Mutating an antibody Fv against a Bacteroidota IPT/TIG domain-containing protein

The target was an IPT/TIG domain-containing protein from Bacteroidota, possibly a single domain of it: MKKTLLLALAGIVFSCSKNDTPAPNPDPGVPGNPVTLRISSVSPEIGDPSATITITGTGFNLNAAANEVKAGNYTAAVKTASATTLVVTLPADMEGGLYDIIVKANNKVATSEDAFLCMRW

The starting Fv, numbered sequentially along its heavy (H:) and light (L:) chains, was: VH: QVQLVQSGSEVKKPGASVKVSCKASGYTFTNYAISWVRQAPGQGLEWMGWILPLKDATKYGNNLQGRVTVTTDTSTATAYMEVRSLTSDDTAVYYCARGQFPFEPTGFAVWGQGTLVTVSS VL: DVVMTQSPLSLPVTLGQPASISCRSSQSLLDSDGNSKLNWFQQRPGQSPRRLIYKASNRDSGVPDRFSGSGSGTTFTLKISRVEAEDVGIYYCMQDKNLSATFGQGTKVEIK

Co-folded model of the target and the binder:
Amino acid sequence: MKKTLLLALAGIVFSCSKNDTPAPNPDPGVPGNPVTLRISSVSPEIGDPSATITITGTGFNLNAAANEVKAGNYTAAVKTASATTLVVTLPADMEGGLYDIIVKANNKVATSEDAFLCMRW
Amino acid sequence: QVQLVQSGSEVKKPGASVKVSCKASGYTFTNYAISWVRQAPGQGLEWMGWILPLKDATKYGNNLQGRVTVTTDTSTATAYMEVRSLTSDDTAVYYCARGQFPFEPTGFAVWGQGTLVTVSS
Amino acid sequence: DVVMTQSPLSLPVTLGQPASISCRSSQSLLDSDGNSKLNWFQQRPGQSPRRLIYKASNRDSGVPDRFSGSGSGTTFTLKISRVEAEDVGIYYCMQDKNLSATFGQGTKVEIK
């Protein structure tokens, strides 16, 4: 069957028909094809209390309220969300220190260790 | 007792570099940022930048055009400030200063004694 | 870019009389905690600067109580209730919001 059209969308490649070709090319996840919850970066890595940070990764919930984001034990407010990006505001009462960033979404947890340095002011 | 003790005065020619040291004692060196502040003769104070040893985090003032580098040596509890491509406008007393609290880069509660750098042809 | 403006730049004073120095910021210095990130420094002739006041109104340890700071947001005042001979020098305000610092031009206090 020669009518396989591969859509050049990153992470989403499917044909109009199924055959015995090699497994579809999603990320390392299972066909059918849940995207793994993963944090790839946090920016900026250094800020103060109430900083707005961007978390880049995969597998986030599209509904901002359905993502739980923490810096250590501090809960961050999720301002916007996509499958690959969370924009969050850290709480005003955050102490100085080096914190893990923890995302809980879709009953999964991802951690970026030592991802944010909070400076006092 | 918290102390910041700076290196001695220097005389330099235009185009040279200078590196001023600031030896810290009496506290946990890695958790406090060191700032550098300069004062041209008869002039006001100008903040140059800070460094936090814990993560080698830095921030620089806007007026130094990338000519300044701040570094630390945690094994000797010493901060360094280097100014490259010196001109006569860089003649100043250079101070190191530390914040009041851990992770506070700019509180400037404790000051070194100052280091005179003279740039003359 | 925050601009700090002090007034006056030269302040001749009479011993035992009050003195007042103003500092204005081009932007609000309030942080998320409601504190103003405004500091006052004294530099006596030939010496390093010494912090007097932090967060607009808090006196540092060992600073005489004749020094007081007031103000919030964009406008701040340092007062010396009774000037003493040891108070001669240059006084600087400084903002340290957003992990950076900007000094005012300084106010030279001298005995007339």
């Amino acid at each position: 069957m020669k009518k396989t059209l591969l859509l050049a969308l990153a992470g989403i490649v499917f044909s109009c028909s199924k055959n015995d070709t090699p497994a579809p090319n999603p990320d390392p996840g299972v066909p059918g094809n849940p995207v793994t919850l993963r944090i790839s970066s946090v920016s900026p890595e250094i800020g103060d209390p109430s900083a707005t940070i961007t978390i880049t990764g995969t597998g986030f919930n599209l509904n901002a309220a359905a993502n739980e984001v923490k810096a250590g034990n501090y809960t961050a407010a999720v301002k916007t969300a996509s499958a690959t990006t969370l924009v969050v505001t850290l709480p005003a009462d955050m102490e100085g220190g080096l914190y893990d960033i923890i995302v809980k979404a879709n009953n999964k947890v991802a951690t970026s260790e030592d991802a944010f340095l909070c400076m006092r002011w | 007792q918290v102390q910041l003790v700076q290196s001695g005065s220097e005389v330099k020619k235009p185009g040279a570099s200078v590196k001023v040291s600031c030896k810290a004692s009496g506290y946990t060196f890695t958790n406090y940022a060191i700032s550098w502040v300069r004062q041209a003769p008869g002039q006001g104070l100008e903040w140059m930048g800070w460094i936090l040893p814990l993560k080698d985090a830095t921030k620089y003032g806007n007026n130094l055009q990338g000519r300044v580098t701040v570094t630390t040596d945690t094994s000797t509890a010493t901060a360094y400030m280097e100014v490259r491509s010196l001109t006569s406008d860089d003649t100043a007393v250079y101070y190191c200063a530390r914040g009041q609290f851990p992770f506070e880069p700019t509180g400037f509660a404790v000051w070194g004694q100052g280091t005179l750098v003279t740039v003359s042809s | 870019d925050v601009v700090m403006t002090q007034s006056p730049l030269s302040l001749p004073v009479t011993l035992g009389q009050p003195a007042s120095i103003s500092c204005r910021s081009s932007q609000s210095l309030l942080d998320s905690d409601g504190n103003s990130k405004l500091n006052w420094f004294q530099q006596r002739p030939g010496q390093s600067p010494r912090r007097l006041i932090y967060k607009a109104s808090n006196r540092d340890s060992g600073v005489p109580d004749r020094f007081s700071g007031s103000g919030s947001g964009t406008t701040f005042t340092l007062k010396i209730s009774r000037v003493e001979a040891e108070d001669v020098g240059i006084y600087y305000c400084m903002q340290d919001k957003n992990l950076s610092a900007t000094f005012g031009q300084g106010t030279k206090v001298e005995i007339k």

All structures and binding changes described here were predicted by computation, and none was measured.

Step 1 made the mutations H:L52D/L:K37Y. H:L52 had rested against target residues L117 and M119 (target residues carry no prefix), while L:K37 lay against W121 and hydrogen-bonded to its backbone. Predicted affinity fell, and the starting design was kept. The variant could not be placed reliably, but a charged aspartate probably suited those two nonpolar side chains poorly.

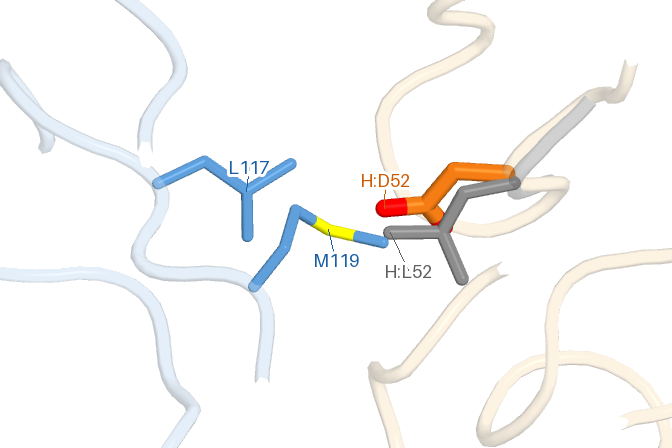
H:L52D near L117 and M119, overlaid on the earlier pose, with the old side chain gray, the new one orange and target residues blue. The close-ups each come from a single predicted structure, whose polar contacts are dashed; only those that persist from model to model count as bonds in the text.

Step 2 tried H:F103W/L:K97M. In CDR-H3, H:F103 had covered G96, G97, L117 and M119 and formed a backbone-to-backbone hydrogen bond with R120; L:K97 touched W121. The pair was predicted to impair binding and was dropped. No dependable pose emerged, so crowding by the larger tryptophan was only one possible cause.

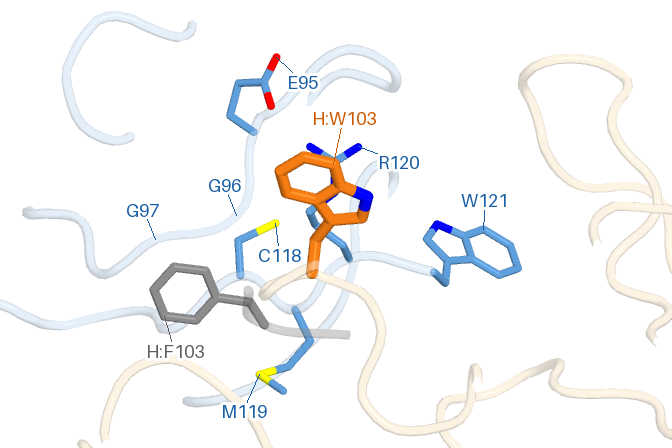
H:F103W overlaid on the earlier pose, near G96, G97, M119 and R120.

Step 3, H:L52F/H:F103L, exchanged the side chains of two residues that both contacted L117 and M119. Predicted affinity fell below that of the starting design, which stayed in place. The binding geometry was uncertain, though the result suggested that shape mattered here as well as hydrophobicity.

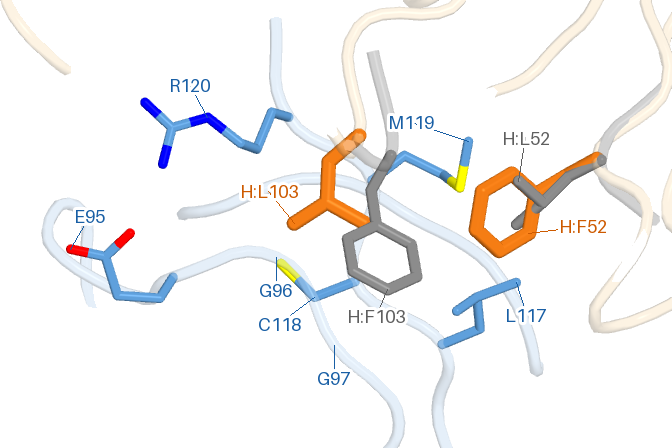
H:L52F/H:F103L overlaid on the earlier pose, around G96, G97, L117 and M119.

Step 4 introduced H:F101A/L:K37Y. H:F101 had only grazed R120, whereas L:K37 held W121 through packing and a hydrogen bond. Predicted affinity rose, making this the best design so far. The alanine had no steady contact, and the tyrosine kept both interactions with W121. In a shifted pose, H:L54 reached L98, H:E104 met R120, and L:L99 traded G47 for R120. An aromatic neighbor may have suited W121, or removing a bulky ring may have let the loop settle. The tyrosine's presence here also pointed to H:L52D as the likelier problem in step 1.

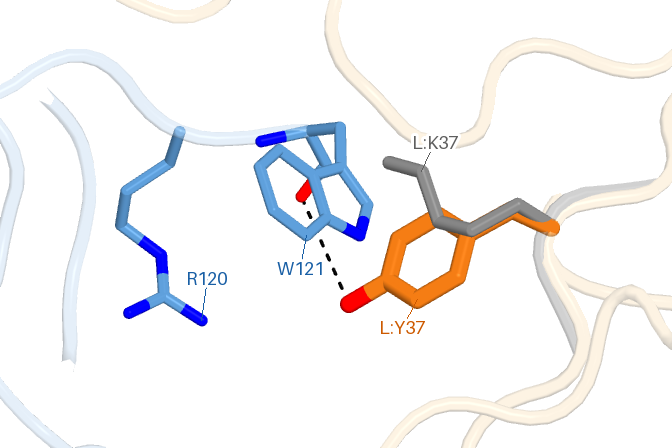
L:K37Y beside R120 and W121, with the old binder overlaid on the new pose.

Step 5 made L:Y37I alone, replacing the ring that lay against W121 and bonded to its backbone. Predicted affinity was essentially unchanged, so tyrosine stayed. The pose moved, and isoleucine touched W121 without the hydrogen bond, suggesting that nonpolar contact supplied much of this position's value.

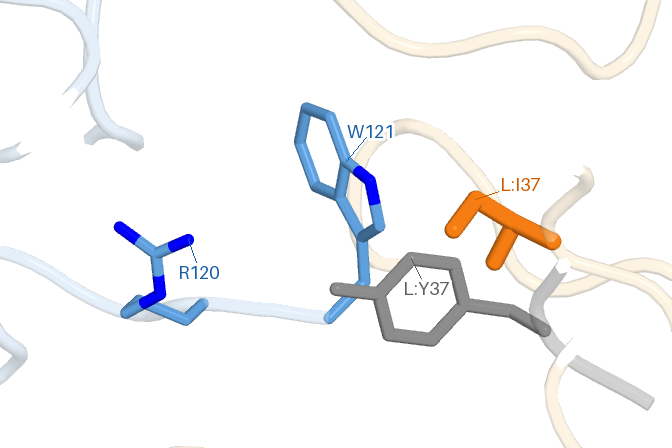
L:Y37I beside R120 and W121.

Step 6 combined H:E104Q/L:Y37F, at residues that contacted R120 and W121 respectively. These mutations were predicted to impair binding and were discarded. Phenylalanine still met W121, but glutamine only brushed R120 and W121. As the pose shifted, L:D31 and L:K97 lost W121, and L:L99 lost R120. Since step 5 had tolerated losing the hydroxyl, removing the negative charge near R120 seemed the likelier cause, although it was not tested alone.

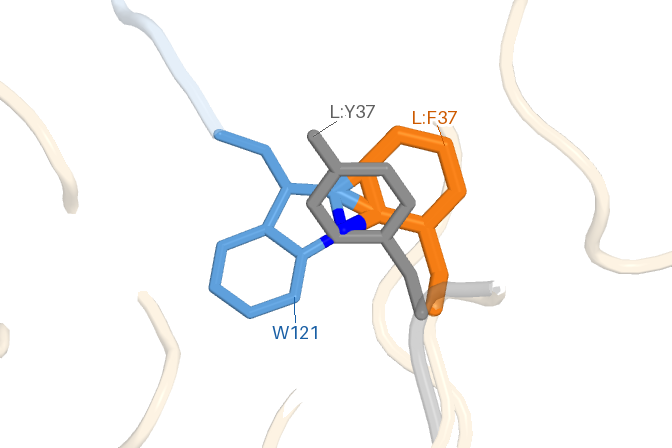
L:Y37F beside W121, with the old binder overlaid on the new pose.

Step 7 placed H:L54V/H:A57V in CDR-H2, where the leucine had touched L98 and the alanine I46. Predicted affinity fell, and neither was kept. The binder shifted: H:V54 met L117, while H:V57 merely skimmed L5, I46, L117 and M119. H:L52 lost L117, and L:L99 lost M119 and R120. Valine branches close to the backbone, which may have disturbed how this loop sat.

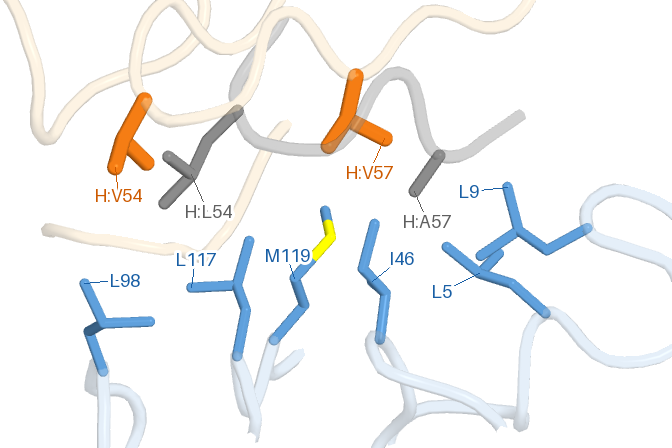
H:L54V/H:A57V among I46, L98, L117 and M119.

Step 8 was the single mutation H:K55L. The lysine had lain along F14, L98 and L117 and donated a hydrogen bond to the backbone of D114. Predicted affinity fell sharply, so lysine was retained. The variant had no reliable pose. Leucine could mimic lysine's hydrocarbon stem but not its charged tip, which probably anchored the loop.

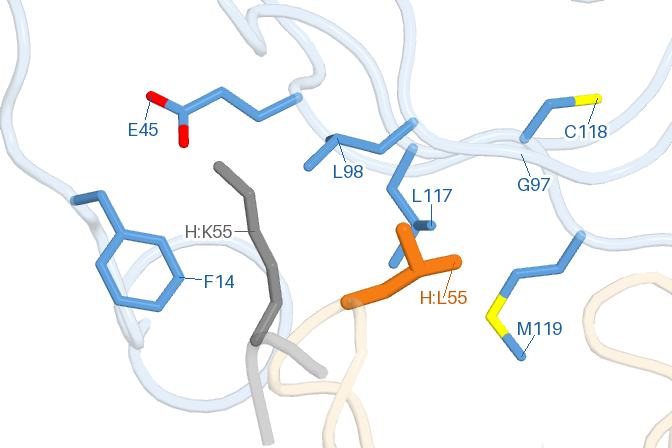
H:K55L overlaid on the earlier pose, near F14, E45, L98 and L117.

Step 9 applied H:L52M to the leucine resting on L117 and M119. It was predicted to improve binding and joined the best design so far. Methionine kept only M119 of those two, but H:L54 gained L117, and H:K55 gained E45 and I46. A flexible, unbranched side chain plausibly let its neighbors fit better while keeping the site nonpolar, a combination that neither aspartate nor phenylalanine had offered.

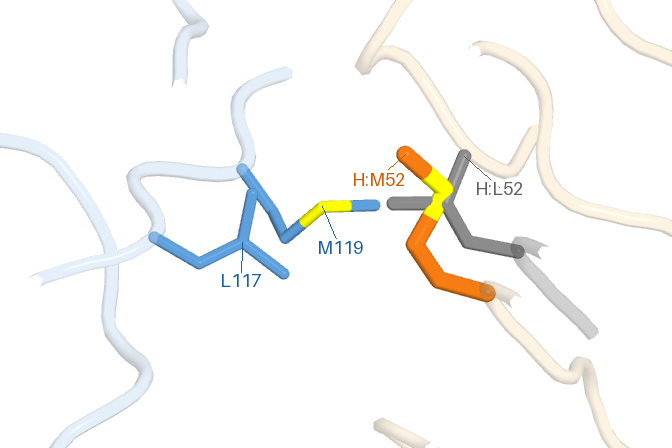
H:L52M beside L117 and M119.

Step 10 tested H:N31D/H:P105F. H:N31 had no stable target contact, and H:P105 sat against M119. Predicted affinity fell, and the pair was set aside. H:D31 remained off the target, while H:F105 formed a backbone hydrogen bond with R120. H:W50 moved from M119 to I46, H:M52 gained L117 and H:T106 gained W121, but H:K55 lost I46 and L:L99 lost R120. These mixed changes did not clearly explain the decline.

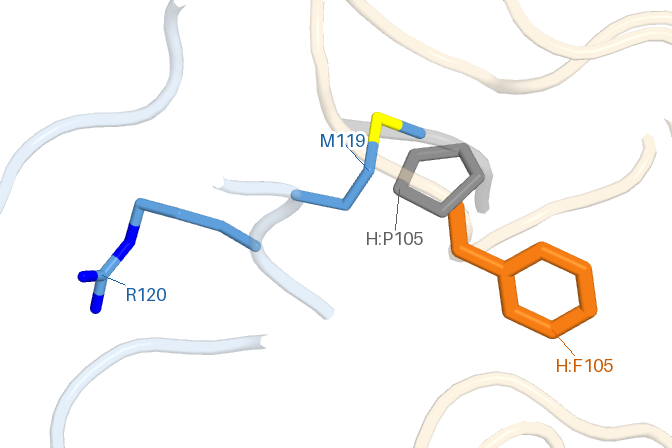
H:P105F beside M119 and R120.

Step 11 tested H:I34F/H:P105F, again replacing the proline on M119, along with an isoleucine that had no steady contact. Predicted affinity rose, and both mutations were carried forward. H:F34 did not engage the target, but in a shifted pose H:F105 spread across G47, D48, M119 and W121 and made the backbone bond to R120. H:M52 gained L117, H:W50 lost M119, and H:K55 and H:A57 drew away from I46. Replacing proline frees a backbone NH, yet the bond had also appeared in step 10 and was evidently insufficient. H:F34 may have helped seat the new ring indirectly, or H:N31D may have masked its benefit earlier.

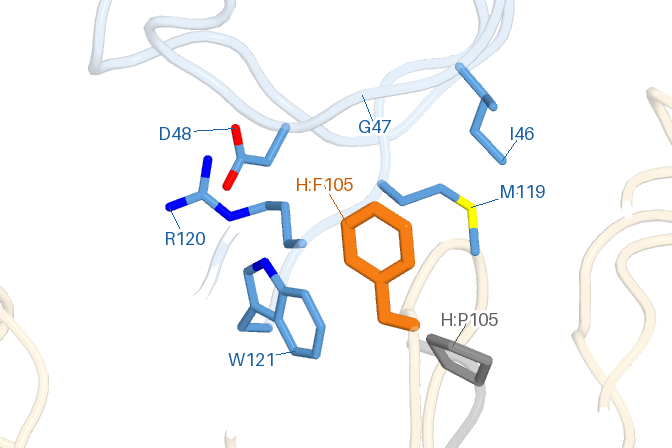
H:P105F among G47, D48, M119, R120 and W121, with the old binder overlaid on the new pose.

Step 12 made L:D31K/L:K97L. In the best design so far, L:D31 rested against K2, and L:K97 lightly touched K3 and W121. The pair was predicted to impair binding severely and was rejected. L:K31 formed a salt bridge with D48 and touched W121, while L:L97 had no lasting contact. The pose shifted, bringing H:E104 onto R120 and taking H:F105 off G47. The new bridge may have drawn the binder out of a better arrangement.

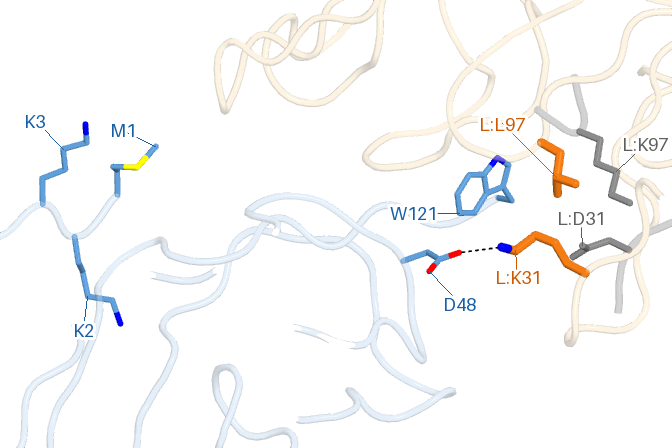
L:D31K/L:K97L near K2, K3, D48 and W121.

Step 13, H:A57L/L:K97E, altered two marginal contacts, the alanine's with I46 and the lysine's with K3 and W121. A large fall in predicted affinity ruled it out. H:L57 settled against I46 and L:L99 gained W121, but the glutamate found no steady partner. H:L54 lost L117, H:K55 lost E45, and H:F105 lost G47. Extra bulk in CDR-H2 may have displaced more useful contacts, though the charge reversal could also have contributed.

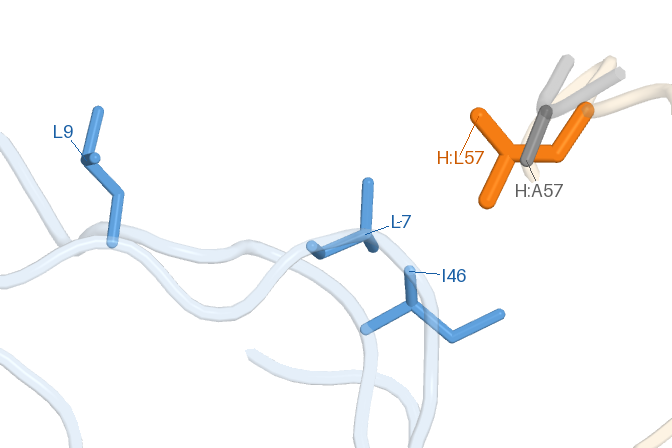
H:A57L near L7, L9 and I46.

Step 14 paired H:A57G/L:D31K, changing the alanine that grazed I46 and the aspartate against K2. Predicted affinity fell steeply, and neither mutation was adopted. Glycine still grazed I46, and L:K31 again bridged to D48 and touched W121. The shifted pose added contacts from H:K55 to I46, H:E104 to R120 and L:L99 to W121, yet separated H:F105 from G47. The resemblance to step 12 cast suspicion on L:D31K.

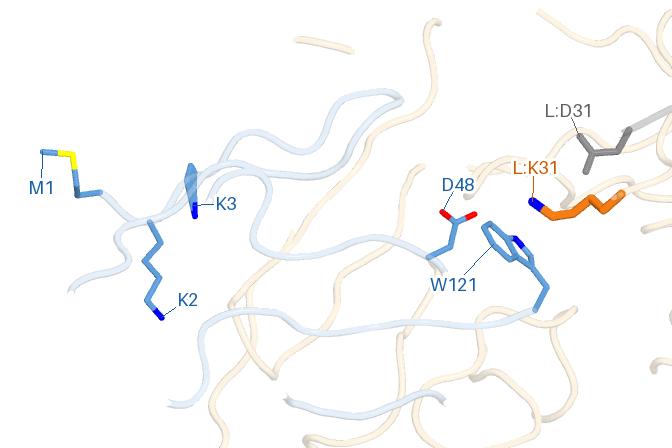
L:D31K near K2, K3, D48 and W121.

Step 15 tried H:A101E/L:D31K, at an alanine without stable contacts and the same aspartate beside K2. It was predicted to impair binding greatly and was not kept. H:E101 stayed unengaged, and L:K31 repeated its interactions with D48 and W121. As the pose moved, H:A57 met I46, H:E104 met R120 and L:Y37 regained its bond to the W121 backbone, but H:F105 again lost G47. Large losses with three different partner mutations implicated L:D31K, perhaps because it put positive charge near K2 and K3, although it was never tried alone.

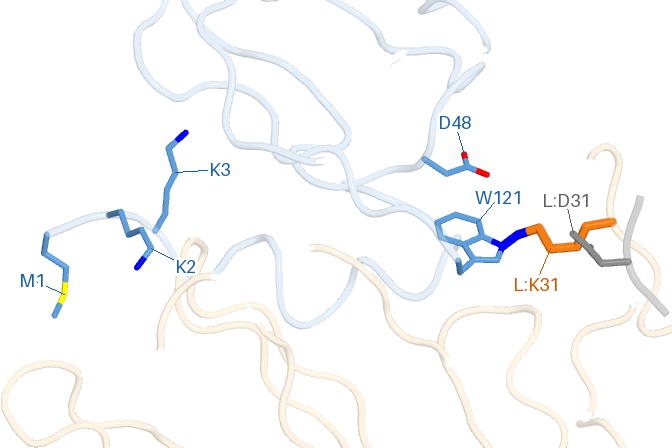
L:D31K with M1, K2, K3, D48 and W121.

Step 16 introduced H:F103W/L:S32R. H:F103 had covered G96, G97, L117 and M119 and bonded to the R120 backbone, while L:S32 barely reached K2. Predicted affinity fell heavily, leaving the best design so far unchanged. Tryptophan kept those interactions except M119, and arginine formed a salt bridge with D48. In the altered pose, H:K55 and H:A57 gained I46 and L:Y37 bonded to W121, but H:F105 left G47. Either mutation could have been responsible, since both this tryptophan and a bridge to D48 had accompanied earlier losses.

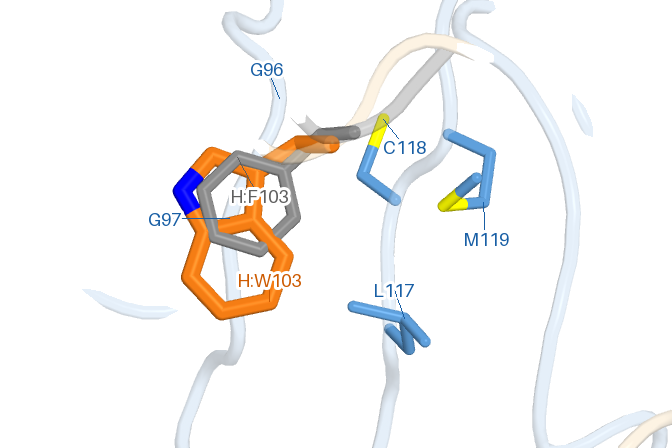
H:F103W near G96, G97, L117 and M119.

The best design overall came from step 11 and carried H:I34F/H:L52M/H:F101A/H:P105F/L:K37Y. Its predicted affinity was far above that of the starting design, and its interface was modelled with confidence.

Its sequence was: VH: QVQLVQSGSEVKKPGASVKVSCKASGYTFTNYAFSWVRQAPGQGLEWMGWIMPLKDATKYGNNLQGRVTVTTDTSTATAYMEVRSLTSDDTAVYYCARGQAPFEFTGFAVWGQGTLVTVSS VL: DVVMTQSPLSLPVTLGQPASISCRSSQSLLDSDGNSYLNWFQQRPGQSPRRLIYKASNRDSGVPDRFSGSGSGTTFTLKISRVEAEDVGIYYCMQDKNLSATFGQGTKVEIK

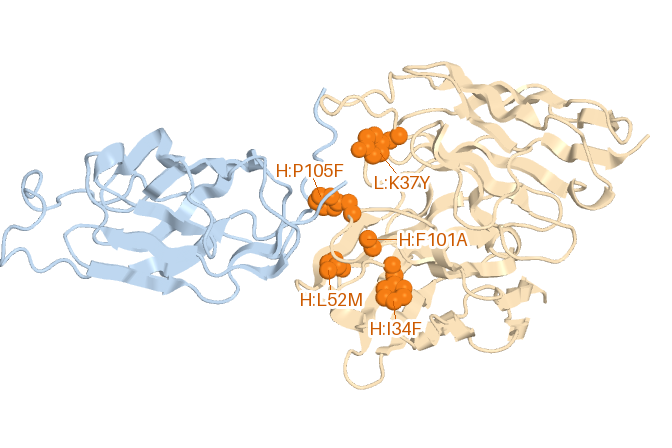
The whole final complex, with the target pale blue, the binder pale orange and side chains that differ from the start as orange spheres.

The predictions favored a binder that covered the nonpolar surface around L117 and M119 and paired with the backbone of R120. Phenylalanines H:F103 and H:F105 served both purposes, one extending over G96 and G97 and the other over G47, D48 and W121. H:F105 was favored in combination with H:F34, and H:A101 arrived with L:Y37, so each pair is best kept together until tested separately. In CDR-H2, the preferred residues were flexible H:M52 against I46, L117 and M119, nonpolar H:L54 against L98 and L117, and H:K55, whose charged tip bridged to E45 and bonded to the D114 backbone. On the light chain, W121 was served by a sizeable packing residue, L:Y37 or, about equally when tried, isoleucine, and acidic L:D31 was favored beside K2.

The clearest change to avoid was replacing H:K55 with a nonpolar side chain. Paired mutations also argued, less directly, against replacing H:F103, H:A57 or L:K97, neutralizing H:E104, putting aspartate or phenylalanine in place of H:M52, and adding positive charge at L:D31 or L:S32. Every variant that gained a salt bridge to D48 also lost the contact between H:F105 and G47 and had much lower predicted affinity, so a new contact should be weighed against what it displaces.